# Reading a nanobody's grip on a PHD-type domain

A phenylalanine in a loop of the target is the landmark of this site: four residues of the binder gather around it. The target is a PHD-type domain-containing protein from Caenorhabditis brenneri, and the binder is a nanobody. Nothing here was tested at the bench: the structures are modelled, and each effect on binding is a computer's prediction.

Target sequence: MSAKHAQRGNYESSDDEDEEDSTRKWCFCDDVSHGQMIRCDNRDCTLRWFHFPCIGITEAPKGKWICPRCDVTKKLNAKKTK

Starting nanobody sequence: QVQLVESGGGLVQAGGSLRLSCAASGRTDSILFMGWFRQAQGKEREFVATILWPGGIAYYTNSVKGRFTISRDDATNTVYLQMNSLKPEDTAIYYCAALTAYGPGPYSNDKFYDYWGQGTQVTVSS

Predicted starting complex, target first:
């Protein structure tokens, strides 16, 4: 089996997100992609993409960014383990 | 197990102002959004305003933009709704509500809010 069958996986990452970007809903507002967007760096985030106005920013943050929902749940989980 | 206690409702003439308060107690560190819905007699409950607790970003329904201001006090876990330029159409029972970080729903949909206050009546006479 050539790398092309494994390369369908490369297309899968592109296909999954690219194919859904115009009709899929994101963010706390449950709306389609529009304007500037930022991705939550928590790989398990169920919202994944956020509109800049909905999170109160005008510029992309430097480095890693975790959305407010994931940040709150992370802090709550940390309290449980202590 | 969040308890919400509202205050500040009443009777006011059109053009007047009222300030609603809602204090949260219990496991308040789970709150992601805290805000206000209202229900006029014979109508469905509707979104008014909410605040994203981390960072304090406020959201409003269109009919109240420029007239109502939502704010928070982190130290007391209290949200306020300053209602200016009140109209008879603003007459309703106003409910404080909290959406926790475990609920992924949109901030404007009341069915995703986990905790609710008792409601406070606001009556605006013409």
């Amino acid at each position: 089996m050539s790398a092309k069958h494994a390369q369908r996986g490369n297309y899968e990452s592109s296909d999954d997100e690219d194919e859904e970007d115009s009709t899929r809903k994101w963010c706390f507002c449950d709306d389609v992609s529009h304007g500037q967007m930022i991705r939550c760096d928590n790989r398990d985030c169920t919202l994944r993409w956020f509109h800049f106005p909905c999170i109160g920013i005008t510029e992309a943050p430097k480095g890693k960014w975790i959305c407010p929902r994931c940040d709150v749940t992370k802090k709550l989980n940390a309290k449980k383990t202590k | 197990q969040v308890q919400l206690v509202e205050s500040g409702g009443g009777l006011v003439q059109a053009g007047g102002s009222l300030r609603l308060s809602c204090a949260a107690s219990g496991r308040t560190d789970s709150i992601l959004f805290m805000g206000w819905f209202r229900q006029a007699q014979g109508k469905e409950r509707e979104f008014v305003a909410t605040i994203l607790w981390p960072g304090g970003i406020a959201y409003y329904t269109n009919s109240v933009k420029g007239r109502f201001t939502i704010s928070r006090d982190d130290a007391t876990n209290t949200v306020y709704l300053q209602m200016n330029s009140l109209k008879p159409e603003d007459t309703a029972i106003y409910y404080c509500a909290a959406l926790t970080a475990y609920g992924p729903g949109p901030y404007s949909n009341d069915k995703f809010y986990d905790y609710w206050g008792q409601g406070t009546q606001v009556t605006v006479s013409s």

Numbers count along each chain as shown. The landmark is target Phe28. In the starting model, Leu32 and Phe33 from the nanobody's CDR1, Leu52 from CDR2 and Tyr107 from CDR3 all touch it. Around it lie target Pro68, Arg69, Val72 and Leu76, a largely greasy helical surface with a basic residue in it. At its edge, binder Asp29 forms a salt bridge with target Lys79. Each round below changes the working design, which is replaced only when a variant ranks higher.

## Round 1: Tyr107→Phe

Problem: Tyr107, in CDR3, lies against target Phe28 and Cys29, and its backbone hydrogen-bonds with the backbone of Phe28. The substitution keeps the aromatic ring but removes the hydroxyl. Does the hydroxyl matter?

Solution: The variant ranks lower, so the starting nanobody remains the working design. Phe107 keeps every listed contact, so the contacts do not explain the drop. The missing polar hydroxyl is the natural suspect, though the model does not show what it was doing.

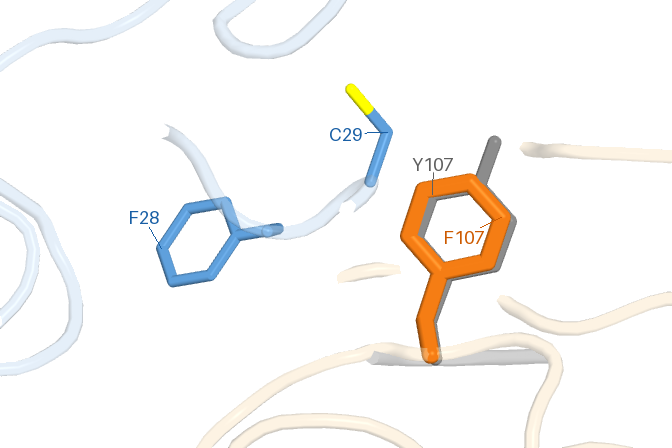
Close-up of Tyr107→Phe with target Phe28 and Cys29; the old side chain is gray, the new one orange and the target's residues blue. Dashes in these pictures mark polar contacts in a single prediction; the text follows the consensus of the predictions, so the two can differ.

## Round 2: Asp29→Tyr / Leu32→Phe / Leu52→Tyr / Pro54→Phe

Problem: Four substitutions bring aromatic rings into CDR1 and CDR2. Asp29 touches target Leu76 and pairs with Lys79; Leu32 reaches Phe28, Pro68 and Arg69; Leu52 covers Phe28 and Pro68; Pro54 meets Pro68. Can a greasy surface use this much more aromatic bulk?

Solution: Computed binding goes down sharply, and the working design is unchanged. The model no longer places the nanobody reliably, so no new contacts can be read. Crowding by the larger side chains is a plausible cause, but the round cannot say which of the four does the harm.

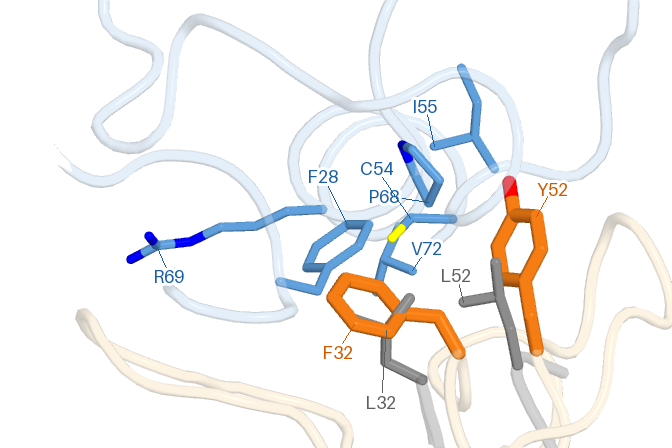
Close-up of Leu32→Phe and Leu52→Tyr, with target Phe28, Cys54, Ile55, Pro68, Arg69 and Val72.

## Round 3: Ile57→Val / Ala101→Val / Tyr102→Asp / Pro104→Thr

Problem: One substitution falls in CDR2 and three in CDR3. Ile57 touches target Ile55 and Gly56. Ala101 lies against Val72, while its backbone hydrogen-bonds to Arg69. Tyr102 covers Thr73 and Leu76, and Pro104 only grazes Leu47 and Arg69. What happens when all four change, with an acid replacing the tyrosine?

Solution: The variant ranks higher and becomes the working design. Val57 keeps Ile55 but loses Gly56; Val101 keeps both of its contacts; Asp102 gives up Thr73 and Leu76 for a marginal contact with Arg69; Thr104 still only grazes its neighbors. The acid's negative charge near basic Arg69 may help, but the gain belongs to the set and cannot be divided among its members.

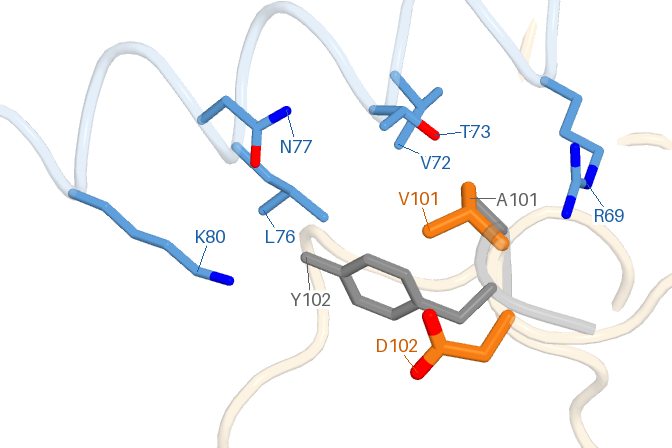
Close-up of Ala101→Val and Tyr102→Asp, with target Arg69, Val72, Thr73, Leu76, Asn77 and Lys80.

## Round 4: Asp29→Lys / Leu32→Thr / Phe33→Tyr / Val101→Ala

Problem: Three CDR1 residues change, and position 101 returns to its starting alanine. Asp29 holds Leu76 and Lys79, Leu32 spans Phe28, Pro68 and Arg69, Phe33 rests on Phe28, and Val101 touches Val72 while its backbone bonds to Arg69. Can the site accept a lysine facing Lys79 and a smaller, more polar residue at 32?

Solution: It ranks far lower, and the design from round 3 stands. The predicted placement becomes unreliable, leaving no contacts to compare. Replacing an acid with a base opposite Lys79 would be expected to cause repulsion, yet the other three changes could share the blame.

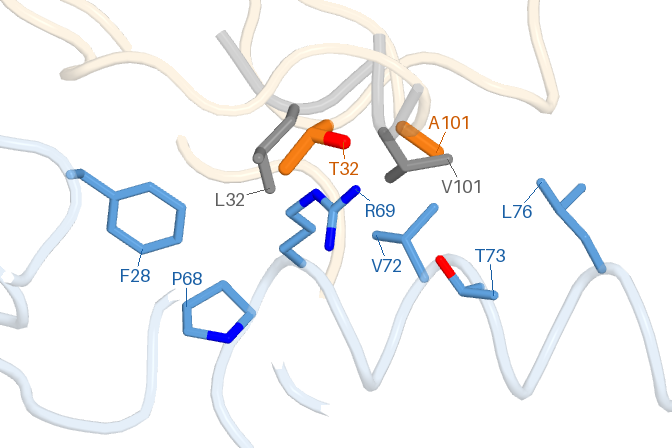
Close-up of Val101→Ala and Leu32→Thr, with target Phe28, Pro68, Arg69, Val72, Thr73 and Leu76.

## Round 5: Leu52→Phe

Problem: Leu52, in CDR2, sits against target Phe28 and Pro68. Here it changes alone. Would an aromatic ring suit these two neighbors better?

Solution: Computed binding goes down by a large margin, so leucine stays. The model finds no dependable arrangement for the variant. Phenylalanine is also greasy, so its greater size is the likelier problem.

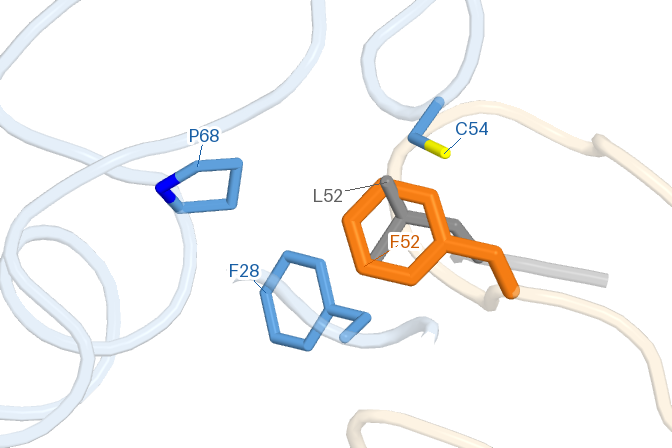
Close-up of Leu52→Phe, with target Phe28, Cys54 and Pro68.

## Round 6: Arg27→Val

Problem: Arg27, in CDR1, makes only a glancing contact with target Leu76. Is anything lost when this long, charged side chain becomes a short greasy one?

Solution: Hardly anything changes in the ranking, and the working design keeps its arginine. Val27 has no lasting contact with the target. The likely reading is that this position lies too far out to matter much.

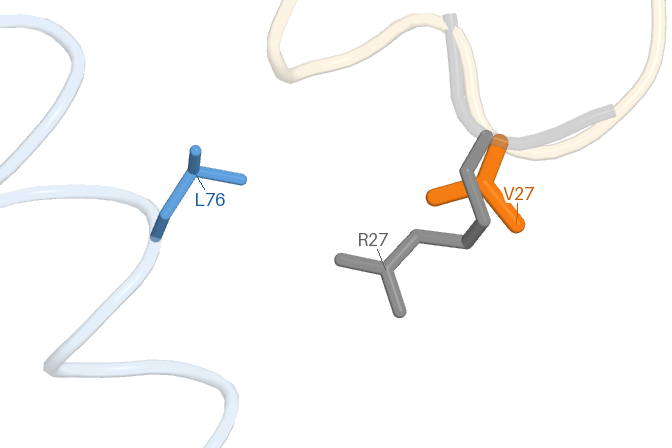
Close-up of Arg27→Val, with target Leu76.

## Round 7: Leu52→Ser

Problem: Leu52 again meets Phe28 and Pro68 on the target. This substitution goes the other way in size, to a small polar side chain. Can the site do without the leucine's bulk?

Solution: The variant ranks far lower and is not kept. Ser52 holds no steady contact, and the disturbance spreads: binder Leu32 lets go of Phe28 and Pro68 and turns to Val72. Serine is probably too small and too polar to fill the greasy spot that leucine occupies.

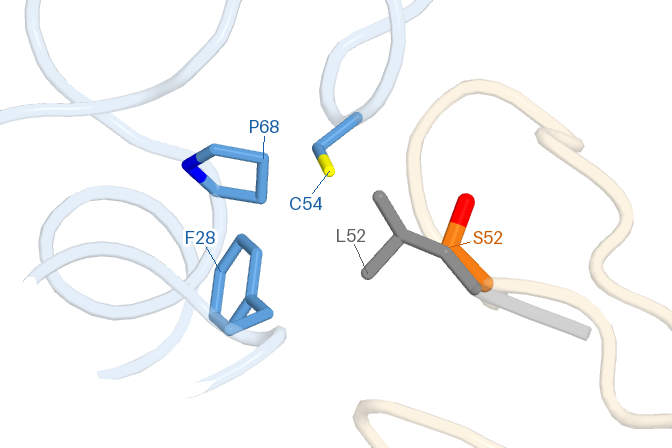
Close-up of Leu52→Ser, with target Phe28, Cys54 and Pro68.

## Round 8: Leu32→Glu / Val57→Gln / Gly103→Phe / Pro106→Thr

Problem: This round touches all three CDRs. Leu32 contacts Phe28, Pro68 and Arg69; Val57 contacts Ile55; Gly103 hydrogen-bonds to Arg69 through its backbone; Pro106 lies against Asp30. Could a glutamate near Arg69 repay the loss of leucine's greasy contacts?

Solution: Computed binding goes down steeply, and the working design holds. No trustworthy placement emerges. A charge at 32 would sit poorly beside Phe28 and Pro68, which may contribute, but four changes made together leave the cause open.

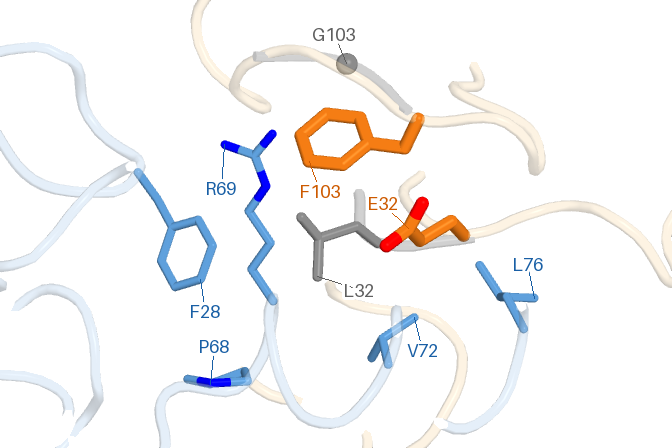
Close-up of Leu32→Glu and Gly103→Phe, with target Phe28, Pro68, Arg69, Val72 and Leu76.

## Round 9: Leu52→Tyr

Problem: Tyrosine was one of four changes in round 2. Now it replaces Leu52 alone, facing the same Phe28 and Pro68. How does it do without the company?

Solution: It ranks far lower by itself, and leucine remains. The model again fails to settle on a placement. Bulk is the likely fault, as with phenylalanine, while serine seems to err in the opposite direction.

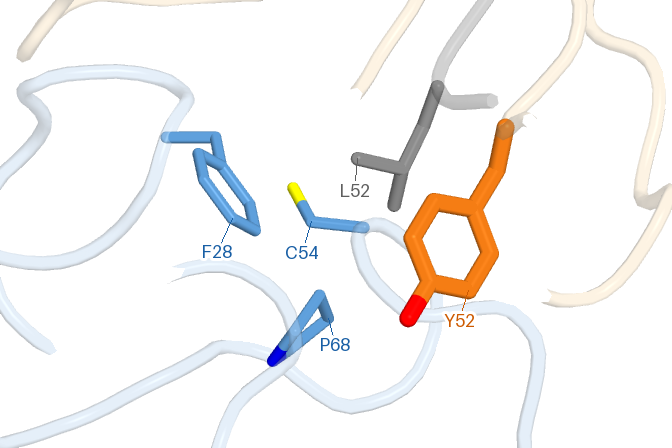
Close-up of Leu52→Tyr, with target Phe28, Cys54 and Pro68.

## Round 10: Pro54→Tyr

Problem: Pro54, in CDR2, rests on target Pro68. Would a longer aromatic side chain find more to hold?

Solution: The variant ranks lower, so proline stays. Tyr54 reaches Val72 but loses Pro68. Its larger ring probably cannot fit where the compact proline did, and the new contact does not make up the difference.

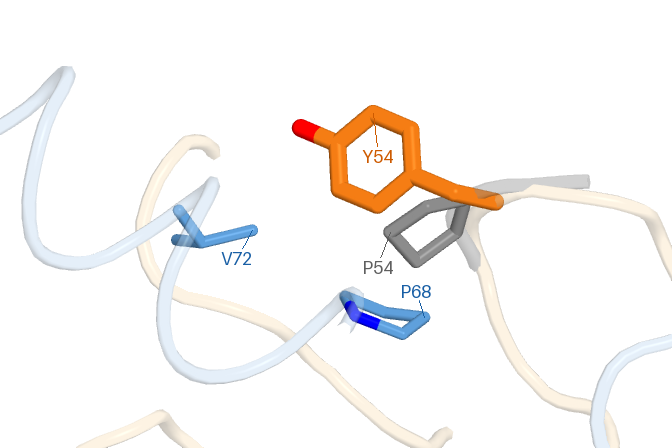
Close-up of Pro54→Tyr, with target Pro68 and Val72.

## Round 11: Ser30→Pro

Problem: Ser30, in CDR1, just grazes target Val72 and Leu76. Proline is greasier, which seems to match both. What does it do to the loop around it?

Solution: Computed binding goes down heavily, and serine is retained. Pro30 does settle against Val72 and Leu76, but neighboring Asp29 loses both Leu76 and its salt bridge with Lys79. Losing that charge pair likely costs more than the new greasy contact brings.

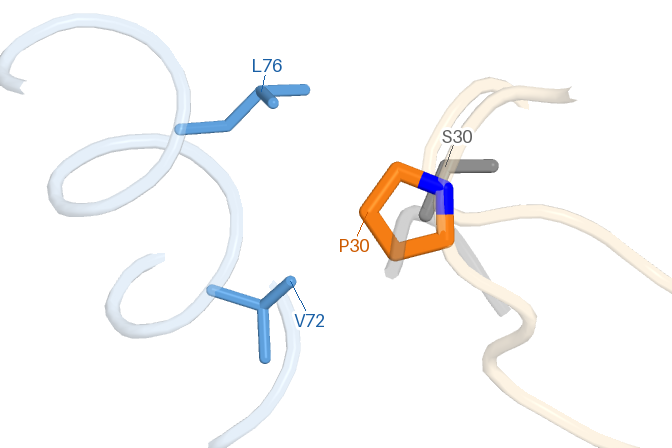
Close-up of Ser30→Pro, with target Val72 and Leu76.

## Round 12: Tyr59→Trp

Problem: Tyr59, in CDR2, touches target Cys54, and its side chain hydrogen-bonds to that residue's backbone. Can a larger aromatic ring stand in for it?

Solution: The two rank about level, and the working design keeps tyrosine. Trp59 still lies against Cys54 but without the hydrogen bond. Perhaps the broader ring's contact offsets the lost bond.

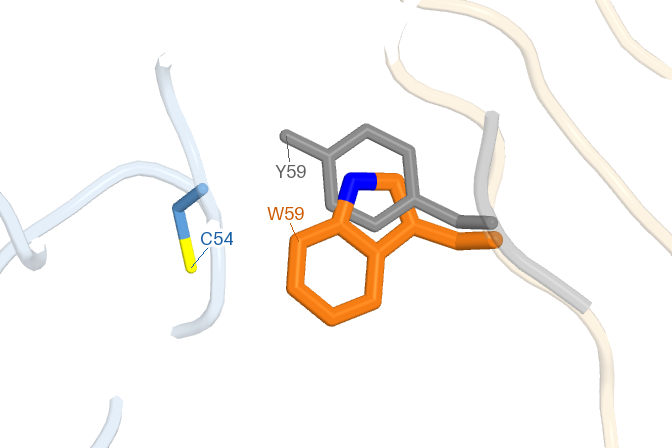
Close-up of Tyr59→Trp, with target Cys54.

## Round 13: Gly55→Ile

Problem: Gly55, in CDR2, has no side chain and no steady contact with the target. Is there room here for a greasy one?

Solution: The variant ranks higher and becomes the working design. The binder's new Ile55 rests on the target's own Ile55 and on Pro68. Greasy meeting greasy is the likely source of the gain, in a place where glycine offered nothing.

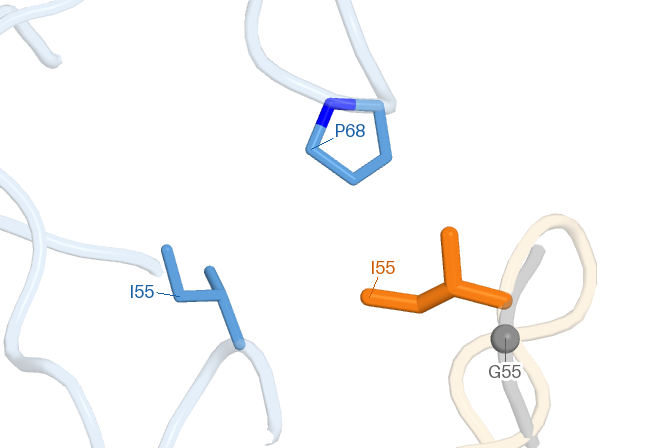
Close-up of Gly55→Ile, with target Ile55 and Pro68.

## Round 14: Pro54→Met

Problem: In the new working design, Pro54 touches both Pro68 and Val72 on the target. Methionine is greasy too, but longer and more flexible. Does it serve as well?

Solution: It ranks lower, and proline is kept. Met54 holds Pro68 but trades Val72 for Asp71. A greasy side chain beside an acid is a poorer match, which may account for the drop.

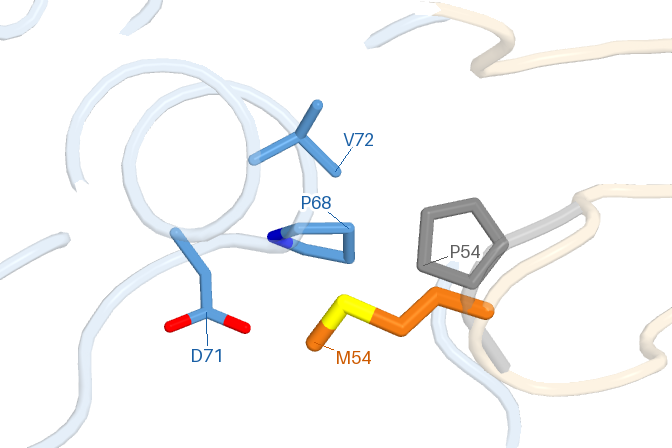
Close-up of Pro54→Met, with target Pro68, Asp71 and Val72.

## Round 15: Gly103→Trp

Problem: Gly103, in CDR3, hydrogen-bonds to target Arg69 through its backbone. Can the loop carry a very large side chain here?

Solution: There is no real shift in rank, and glycine stays for now. Trp103 merely brushes Arg69, and the hydrogen bond is gone. The contacts do not explain why that loss goes unpunished.

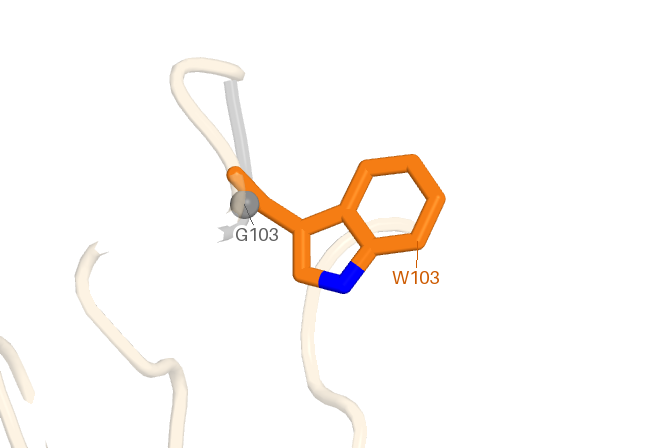
Close-up of Gly103→Trp; no target residue is close enough to be drawn.

## Round 16: Phe33→Asp

Problem: Phe33, in CDR1, sits against target Phe28, one aromatic residue on another. What if its place is taken by a small acid?

Solution: Computed binding goes down drastically, and phenylalanine stays. The variant has no reliable predicted placement. A negative charge is likely a bad partner for the greasy ring of Phe28.

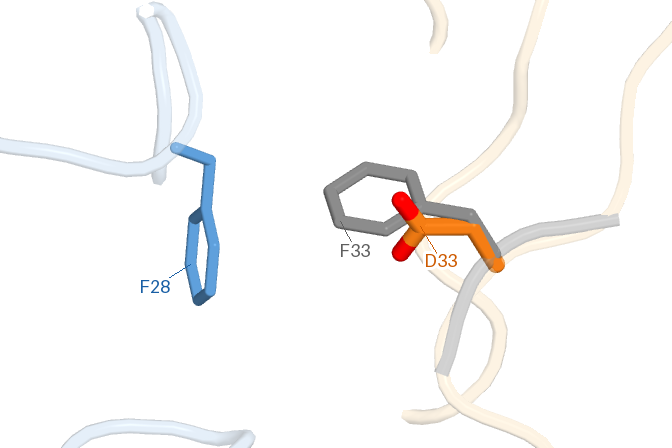
Close-up of Phe33→Asp, with the variant laid onto the earlier design's pose and target Phe28 drawn.

## Round 17: Gly103→Glu

Problem: Gly103 still offers target Arg69 its backbone hydrogen bond. This substitution adds an acidic side chain at the same position. Does the charge help?

Solution: The variant ranks higher and becomes the working design. Glu103 keeps the backbone bond, and neighboring Thr104 now rests on Thr46 and Arg69. A negative charge in a region with basic Arg69 may be favorable, though no direct contact by the glutamate's side chain is seen.

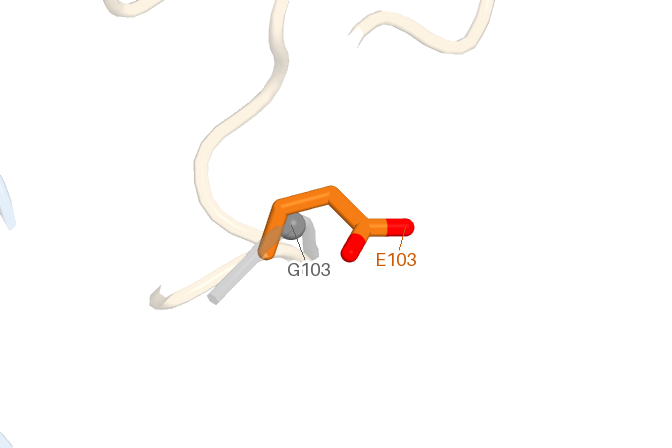
Close-up of Gly103→Glu; no target residue is close enough to be drawn.

## The design that ranks highest

The variant from round 17 is the best overall, and it ranks far higher than the starting nanobody. It carries Gly55→Ile / Ile57→Val / Ala101→Val / Tyr102→Asp / Gly103→Glu / Pro104→Thr, and its interface is predicted with confidence.

Final nanobody sequence: QVQLVESGGGLVQAGGSLRLSCAASGRTDSILFMGWFRQAQGKEREFVATILWPIGVAYYTNSVKGRFTISRDDATNTVYLQMNSLKPEDTAIYYCAALTVDETGPYSNDKFYDYWGQGTQVTVSS

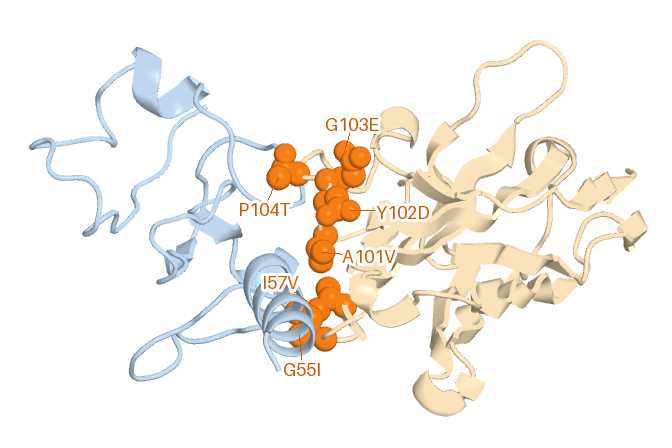
The whole final complex, with the target pale blue, the binder pale orange, and the side chains that differ from the start as orange spheres.

## What this target wants from a binder

The predictions favor a greasy center built around target Phe28 and Pro68. Position 52 is the strictest tested: leucine suits it, while phenylalanine, tyrosine and serine each fall far behind. Position 33 favors phenylalanine over aspartate; tyrosine there was tried only in company. Leucine at 32 holds the same center, but its replacements were never tested alone.

Beside it, compact proline at 54 is favored over tyrosine and methionine, and isoleucine at 55 over glycine. At 59, tyrosine and tryptophan look interchangeable. At 107, tyrosine is preferred to phenylalanine for reasons the contacts leave unclear.

Toward the basic residues, the predictions favor acids: aspartate at 29, facing Lys79, and glutamate at 103, near Arg69. The case for Asp29 is indirect, since its own replacements came only in groups. Aspartate at 102 arrived in a successful group, along with valines at 57 and 101 and threonine at 104, so their separate worth is unknown.

What to avoid, on these predictions, is a bulky or small polar residue at 52, a charge at 33, and a proline at 30, which costs Asp29 its hold. Position 27 appears free to vary.